A tryptophan near the N terminus marks one edge of the site on the target, a calcium-binding protein from Roseicella aquatilis. From there the site extends across a series of short strands and loops, which a 63-residue minibinder meets mainly with its first strand and a helix. All structures and binding effects described here are predicted by computation, and none is an experimental result.

Target sequence: MRADMANQTWTGTAGADLVNKSLSTDAWTMNGLAGNDTLYGGKGNDVINGGAGNDYIGGGAGYDTLSGGSGNDTIIASSGGSIIDGGSGRDRFLGGAGTDTFRFSNNSTSADGTGSDHVMGFTPGVDKIALFANSWNPGSSFEISQSSVNANLFYVKVFDEGHDWTDTIAVGVKSGDGAVTASDIIWA

Starting binder sequence: MKIEIDDPNSEAFLKFLAQILALMNPDFYGTDYKFEDEILYIKDPNGKILKFTKDEIYKKTED

This is the structural model for those sequences.
């Protein structure tokens, strides 16, 4: 067991903060709090929370758990795989190496009504869109459609049973990676 | 404002910022990007290539 790996914490302020732990092999728990923060975990298996505001979040290497919070967040998946929850607001995600799980709950819609979350670099057959079962009404369903103008762009439209409205997740894949199918969507 | 930086010359962190900048491009993910030798390349759907140097990446992702 390596003696130089430890659990560390970093807590920001109410203002815009910057933390870059690119040299660290420690497991970091980071909390940006309020403000538009830039949070980068490095090489360990990190837990990163943006908080309120429009945050930039990246786990780096390792297997990381990344949460945007409220606001319009941009989250870069970790090279060892990630569990990612954008929170509320219109969030943007970039998939990476490893297996990425993008979690969406019923409260993922922007508070200001600006529209869907966006996943770029999704790897069909490897990554997952996880519809968080406890937040969606029983009987909820989804449809997948392909963009008529971009063959690598798919829309996952979630129909929340008992409501008149839907959430839409825009999902982009790389050329040659295939199509997003129902096997990539799980009720978790 | 709280700032903590382990390595100001980290290529991994620069790549992270380059990925952020690539995601700022148009909706619907028709844009290819590549980060190589500290340069971000973005190819739009018409095949035009935009280049962003290291200094431009830091500047455009600066809050």
């Amino acid at each position: 067991m390596r003696a130089d790996m430890a659990n560390q914490t970093w807590t920001g302020t109410a203002g815009a903060d910057l933390v870059n732990k690119s040299l660290s092999t420690d497991a970091w728990t980071m909390n940006g709090l309020a403000g538009n923060d830039t949070l980068y975990g490095g090489k360990g298996n990190d837990v990163i929370n943006g908080g309120a505001g429009n945050d930039y979040i990246g786990g780096g290497a390792g297997y990381d758990t990344l949460s945007g919070g409220s606001g319009n967040d941009t989250i870069i998946a970790s090279s060892g795989g990630s569990i990612i929850d954008g929170g509320s607001g219109r969030d943007r995600f970039l998939g990476g190496a490893g297996t990425d799980t993008f979690r969406f709950s019923n409260n993922s819609t922007s508070a200001d009504g600006t529209g869907s979350d966006h996943v770029m670099g999704f790897t069909p057959g490897v990554d997952k869109i996880a519809l968080f079962a406890n937040s969606w009404n029983p009987g909820s369903s989804f449809e997948i459609s392909q963009s008529s103008v971009n063959a690598n762009l798919f829309y996952v439209k979630v129909f929340d049973e008992g409501h008149d409205w839907t959430d839409t997740i825009a999902v982009g894949v790389k050329s040659g990676d295939g199509a997003v199918t129902a096997s990539d969507i799980i009720w978790a | 404002m709280k700032i903590e930086i382990d390595d100001p010359n980290s290529e991994a962190f620069l790549k992270f910022l380059a990925q952020i900048l690539a995601l700022m491009n148009p909706d619907f993910y028709g844009t290819d990007y590549k980060f190589e030798d500290e340069i971000l390349y973005i190819k739009d759907p018409n095949g035009k290539i935009l280049k962003f140097t290291k200094d431009e990446i830091y500047k455009k992702t600066e809050d």

The binder's first strand pairs with the target backbone at Leu18 and Asn20, while its helix lies across the neighboring strands. Mutations always refer to the binder. Each candidate is made from, and compared with, the current lead, which is initially the starting design.

## Candidate 1

The pair p.Ala12Gly/p.Phe28Arg is expected to hurt binding. In the binder helix, Ala12 only grazes target Tyr40, whereas Gly12 hydrogen-bonds to it through the backbone. Binder loop residue Phe28 has no consistent partner, and Arg28 rests against target His118. Against these gains, binder Asp6 loses its salt bridge to target Lys21, and binder Phe13 leaves target Thr38. Those losses, or glycine's tendency to loosen a helix, may account for the result.

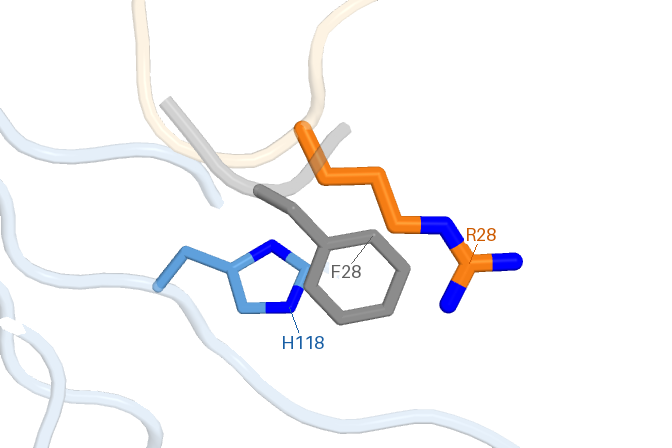
The p.Phe28Arg site near target His118, with the old binder overlaid on the new pose; in the close-ups, old side chains are gray, new ones orange and target residues blue. Each close-up shows one of several predicted models, with close polar atoms joined by dashes; only those that persist from model to model count as bonds in the text.

## Candidate 2

With p.Asp6Leu/p.Phe16Glu/p.Phe28Leu, the changes are expected to hurt badly. No reliable bound arrangement emerges, so only the old contacts can be read. Binder Phe16 projects from the helix onto target Thr38, Tyr40, Tyr56, Ile57, Gly58 and Ile76, a largely nonpolar patch where a carboxylate would be costly to bury. Leucine at binder loop position 6 also cannot keep the salt bridge to target Lys21. Either could contribute.

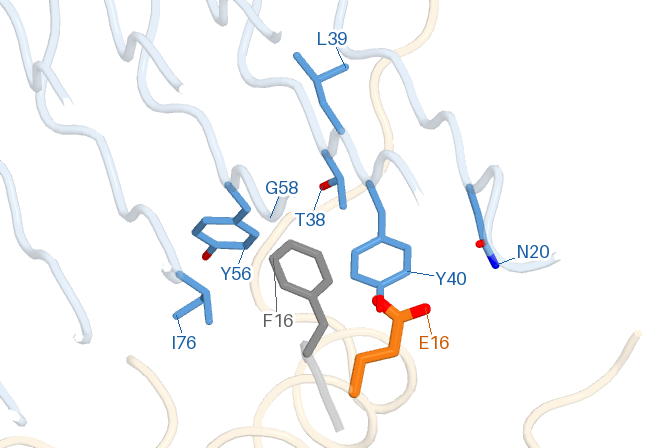
The p.Phe16Glu variant overlaid on the earlier pose, with target Thr38, Tyr40, Tyr56, Gly58 and Ile76.

## Candidate 3

The combination p.Phe16Tyr/p.Asp27Gln is expected to hurt severely, and the binder cannot be placed with confidence. Binder loop residue Asp27 has no stable target contact to lose, which casts suspicion on position 16. Tyrosine adds only a hydroxyl, but a closely fitted ring may leave it neither room nor a hydrogen-bond partner.

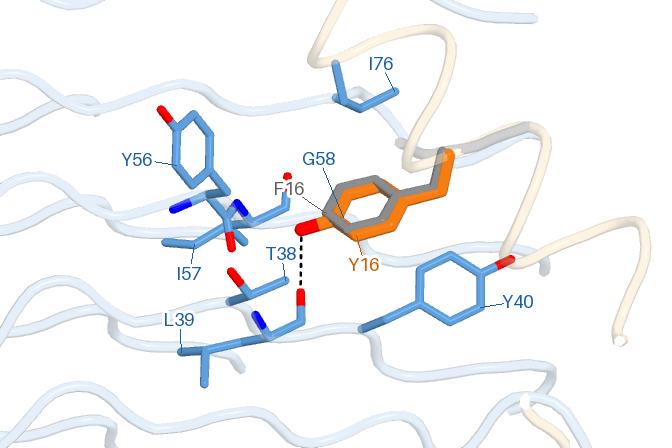
The p.Phe16Tyr site among target Thr38, Tyr40, Tyr56, Ile57, Gly58 and Ile76.

## Candidate 4

For p.Ile20Pro/p.Phe28Tyr, the expectation is that binding is hurt greatly. Binder Ile20 sits in the helix against target Tyr56, Thr74 and Ile76, and the variant has no dependable docking position. Proline lacks the amide hydrogen that a helix needs, so it plausibly distorts the segment carrying the main hydrophobic contacts. The loop mutation is not tested separately.

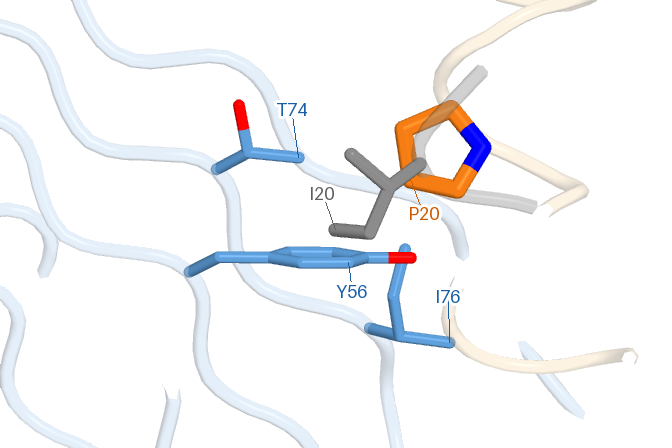
The p.Ile20Pro site beside target Tyr56, Thr74 and Ile76.

## Candidate 5

Introducing p.Phe16Leu/p.Phe28Asn is expected to hurt substantially, leaving the bound geometry unresolved. Leucine keeps binder position 16 hydrophobic but is smaller than phenylalanine and lacks its flat face. Together with the glutamate and tyrosine variants, this suggests that the patch around target Tyr40 and Tyr56 selects for shape as well as nonpolar character, although each variant carries other mutations.

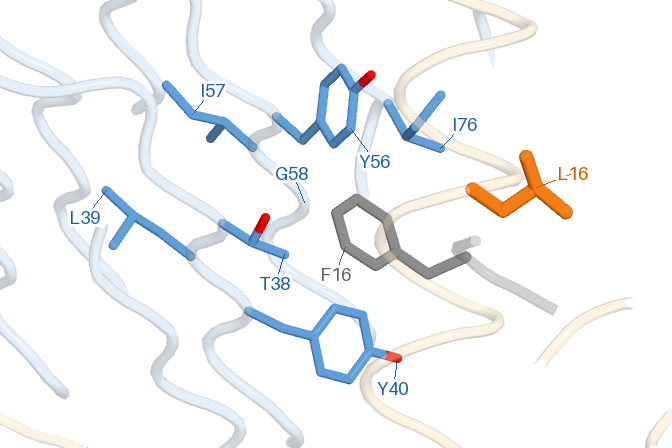
The p.Phe16Leu variant overlaid on the earlier pose, with target Thr38, Tyr40, Tyr56, Gly58 and Ile76.

## Candidate 6

The pair p.Met1Arg/p.Glu4Asp is expected to help, and it becomes the current lead. At the binder's N terminus, Met1 merely leans on target Ala16, while Arg1 hydrogen-bonds to that residue's backbone. In the first strand, binder Asp4 keeps the backbone pairing and the salt bridge to target Lys21, and adds packing and a hydrogen bond with target Trp10. Binder Asp6 exchanges its own salt bridge for hydrogen bonds to the backbone of target Ser22 and Leu23. The benefit may come from a better-fastened strand, but cannot be assigned to either mutation.

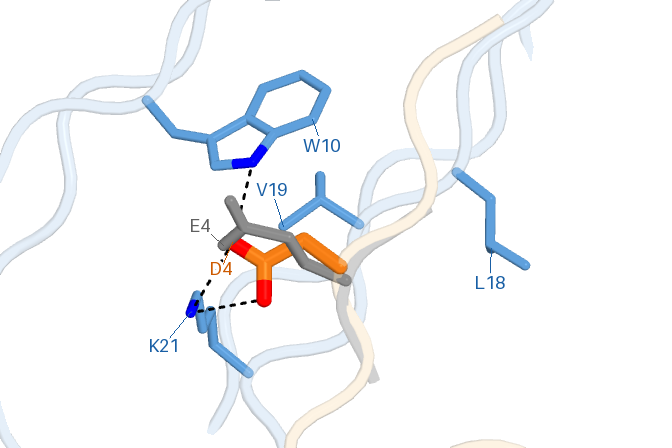
The p.Glu4Asp site with target Trp10, Leu18, Val19 and Lys21.

## Candidate 7

Together, p.Phe13Gln/p.Tyr29Arg are expected to hurt sharply, with no credible placement of the binder. In the current lead, binder Phe13 reaches from the helix to target Leu18, Asn20, Thr38 and Tyr40, and binder loop residue Tyr29 lies on target Met120 and Leu153. Both rings give way to flexible polar side chains, which probably cover these surfaces less well.

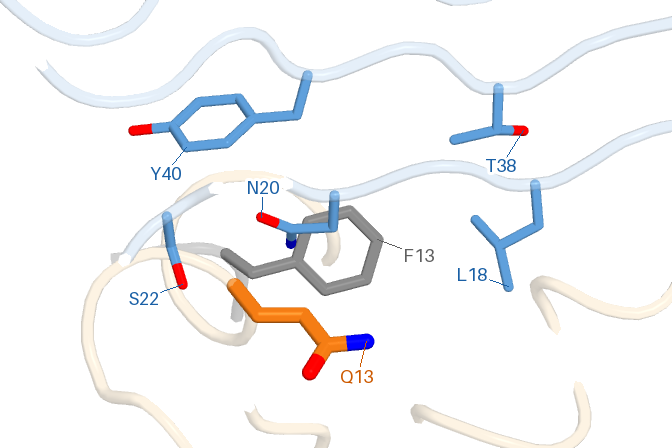
The p.Phe13Gln site near target Leu18, Asn20, Thr38 and Tyr40.

## Candidate 8

The set p.Asp4Glu/p.Asp6Lys/p.Ser10Glu is expected to hurt. Binder Glu4 retains the strand pairing and salt bridge but loses target Trp10. Where binder Asp6 hydrogen-bonds along the target backbone, Lys6 brings a positive charge close to target Lys21. Binder loop residue Glu10 also fails to keep the hydrogen bond from Ser10 to target Ser22. Charge repulsion and the lost polar contacts offer a likely explanation.

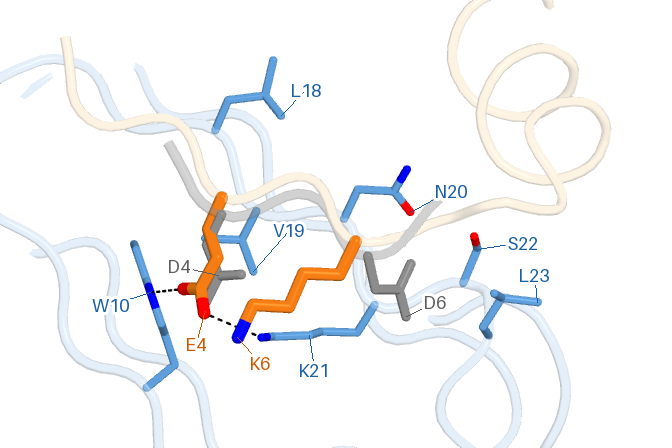
The p.Asp4Glu/p.Asp6Lys sites with target Trp10, Asn20, Lys21, Ser22 and Leu23.

## Candidate 9

Binding is expected to be hurt heavily by p.Arg1Phe/p.Asp6His/p.Phe13Met, and no trustworthy complex is obtained. Phenylalanine at binder position 1 has no side-chain donor for the target Ala16 backbone, histidine at 6 removes the negative charge beside target Lys21, and methionine at 13 replaces a rigid ring with a flexible chain. Their separate effects are unknown.

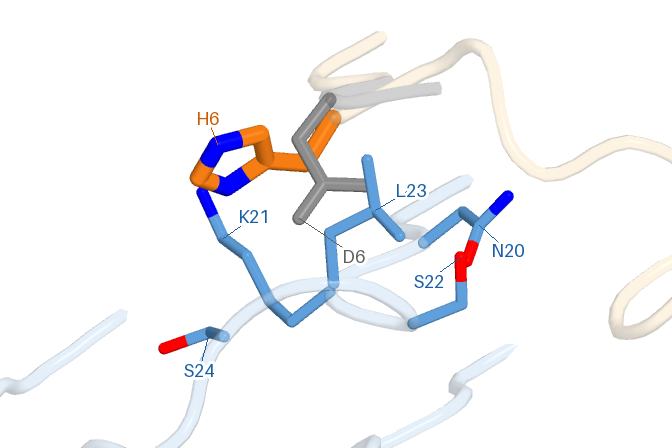
The p.Asp6His site alongside target Asn20, Lys21, Ser22, Leu23 and Ser24.

## Candidate 10

The mutations p.Arg1Gln/p.Ile5Tyr are expected to hurt considerably. Binder Gln1 only brushes target Thr13, Ala16 and Asp17, without the hydrogen bond made by Arg1. In the first strand, binder Tyr5 contacts target Leu18 and Asn20 just as Ile5 does, but binder Phe13 loses its contact with that leucine. The bulkier ring may crowd the junction of strand and helix, though the contacts alone do not explain so large a drop.

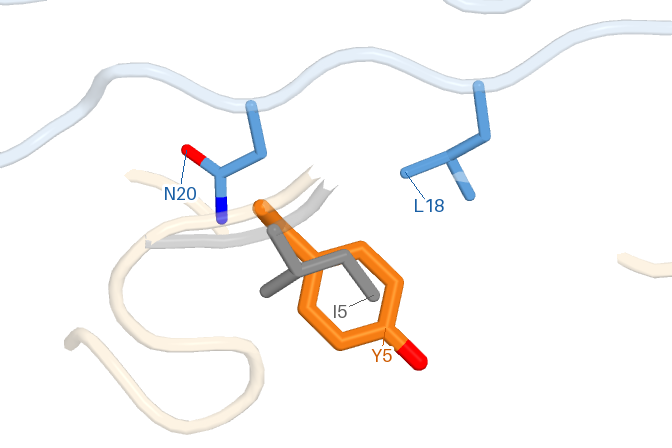
The p.Ile5Tyr site against target Leu18 and Asn20.

## Candidate 11

The combination p.Asp4Glu/p.Gln19Tyr/p.Asp63Asn is expected to help and is carried forward as the current lead. Binder Glu4 here preserves the contacts of Asp4, including target Trp10, so either acid appears acceptable. In the helix, binder Tyr19 meets target Ile76 and Leu94 as Gln19 does, but offers a broader nonpolar face.

The clearest contact change is at the binder's C terminus. Asp63 hardly reaches the target, whereas Asn63 hydrogen-bonds to target Thr38 and the backbone of Asn36 and Asp37, and nestles against Asn36 and Tyr56. An amide can donate hydrogen bonds where a carboxylate cannot, which may contribute to the gain. Binder Asp6 also recovers its salt bridge to target Lys21.

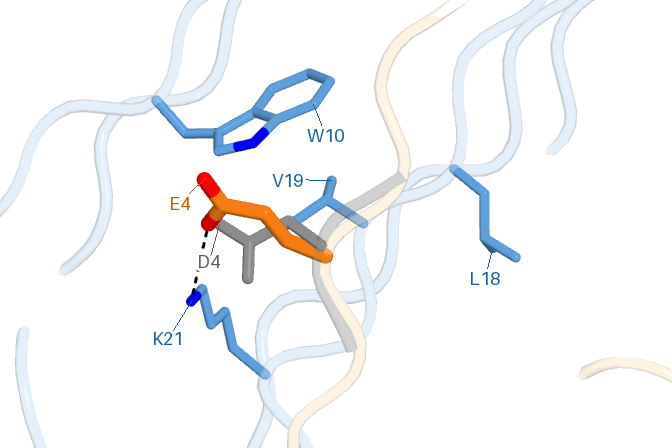
The p.Asp4Glu site with target Trp10, Leu18, Val19 and Lys21.

## Candidate 12

Applying p.Ile20Val/p.Tyr29Asp is expected to help, and the current lead now takes both mutations. Binder Val20 keeps the contacts of Ile20 with target Tyr56, Thr74 and Ile76 using a smaller side chain. Binder Tyr29, by now only skimming target Met120, becomes an aspartate that hydrogen-bonds to target Asn150. Binder Thr31 settles against target Asn152, while binder Met24 leaves target Tyr56. A closer helix fit or a better-anchored loop could be responsible.

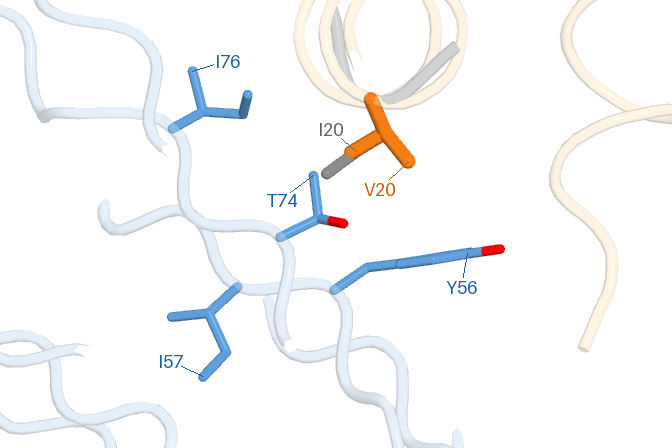
The p.Ile20Val site with target Tyr56, Ile57, Thr74 and Ile76.

## Candidate 13

The pair p.Tyr19Glu/p.Asn63Asp is expected to hurt by a wide margin. Binder Glu19 still lies on target Ile76 and Leu94, placing a charge against hydrocarbon. Binder Asp63 gives up the contacts of Asn63 with target Asn36, Thr38 and Tyr56, and only grazes target Ala16. Further along the helix, binder Leu23 loses target Arg92 and Phe93. Both new acids seem poorly matched to their surroundings.

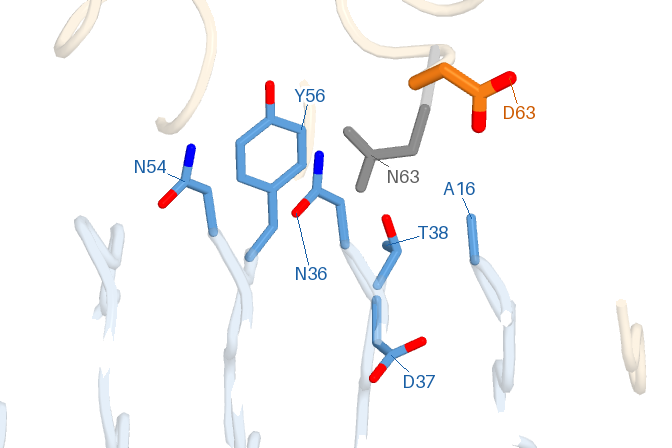
The p.Asn63Asp site near target Ala16, Asn36, Asp37, Thr38 and Tyr56.

## Candidate 14

Two reversions, p.Arg1Met/p.Val20Ile, are expected to hurt. Binder Met1 loses the hydrogen bond to the target Ala16 backbone and makes only marginal contact. Binder Ile20 touches the same target residues as Val20, yet binder Asn63 withdraws from target Asn36 and Tyr56. The result fits a preference for arginine, valine or both, without distinguishing among them.

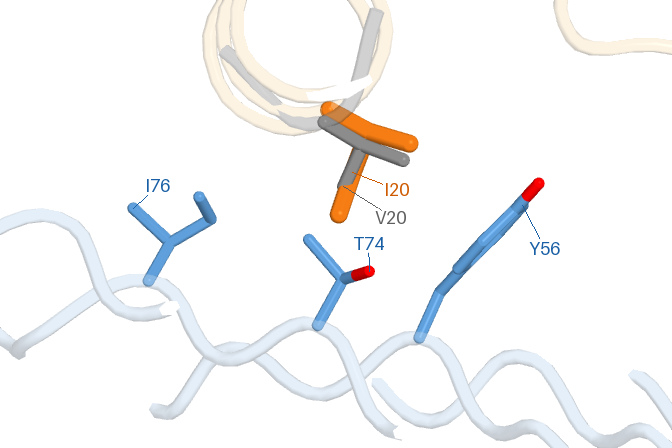
The p.Val20Ile site with target Tyr56, Thr74 and Ile76.

## Candidate 15

With p.Leu17Gln/p.Asn63Tyr, binding is expected to be hurt. Binder helix position 17 has only glancing target contact with either side chain. Binder Tyr63 lies against target Leu18, abandoning the hydrogen bonds of Asn63 to target Asn36 and Thr38. That loss is a plausible cause, although glutamine at 17 could also weaken the binder's own packing.

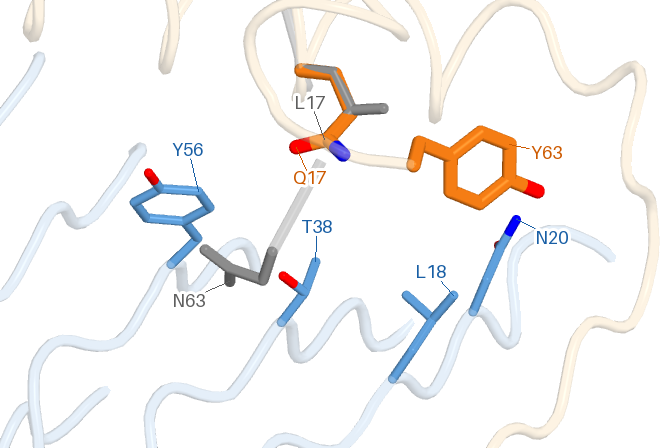
The p.Asn63Tyr/p.Leu17Gln sites, with the old binder overlaid on the new pose, near target Leu18, Asn20, Thr38 and Tyr56.

## Final design and preferences of the target

Candidate 12 is the best design overall, with a confidently modelled interface and predicted binding far better than that of the start. Its net mutations are p.Met1Arg/p.Gln19Tyr/p.Ile20Val/p.Tyr29Asp/p.Asp63Asn.

Final binder sequence: RKIEIDDPNSEAFLKFLAYVLALMNPDFDGTDYKFEDEILYIKDPNGKILKFTKDEIYKKTEN

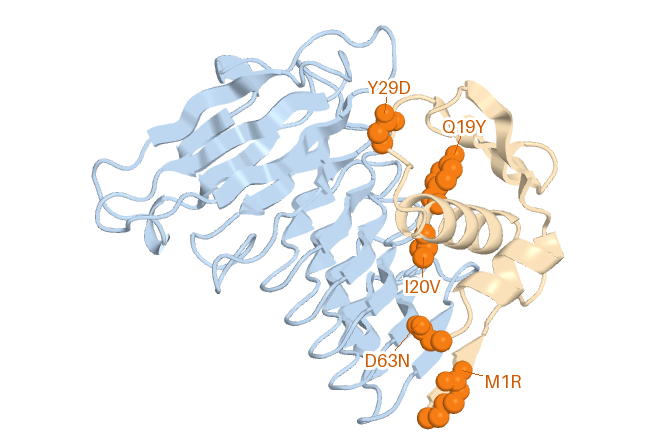
The final complex, with the target pale blue, the binder pale orange and side chains that differ from the start shown as orange spheres.

The predictions favor a binder strand paired with target Leu18 and Asn20, with isoleucine at binder position 5 and acids at 4 and 6 facing target Lys21. On the binder helix, they favor Phe13 and Phe16 over the patch around target Thr38 and Tyr40, tyrosine at 19 on target Ile76 and Leu94, and a compact branched residue at 20 by target Tyr56. Binder Leu23, never varied, extends this packing to target Phe93 and Met120. At the margins, the preferred side chains form hydrogen bonds: binder Arg1 to the target Ala16 backbone, binder Asp29 to target Asn150, and binder Asn63 to target Asn36 and Thr38.

Because mutations come in groups, the preference at any single position remains an inference. The predictions argue against replacing either helix phenylalanine, putting proline or glycine in the helix, enlarging binder position 5, placing a positive charge beside target Lys21, or using acids at binder positions 16, 19 or 63.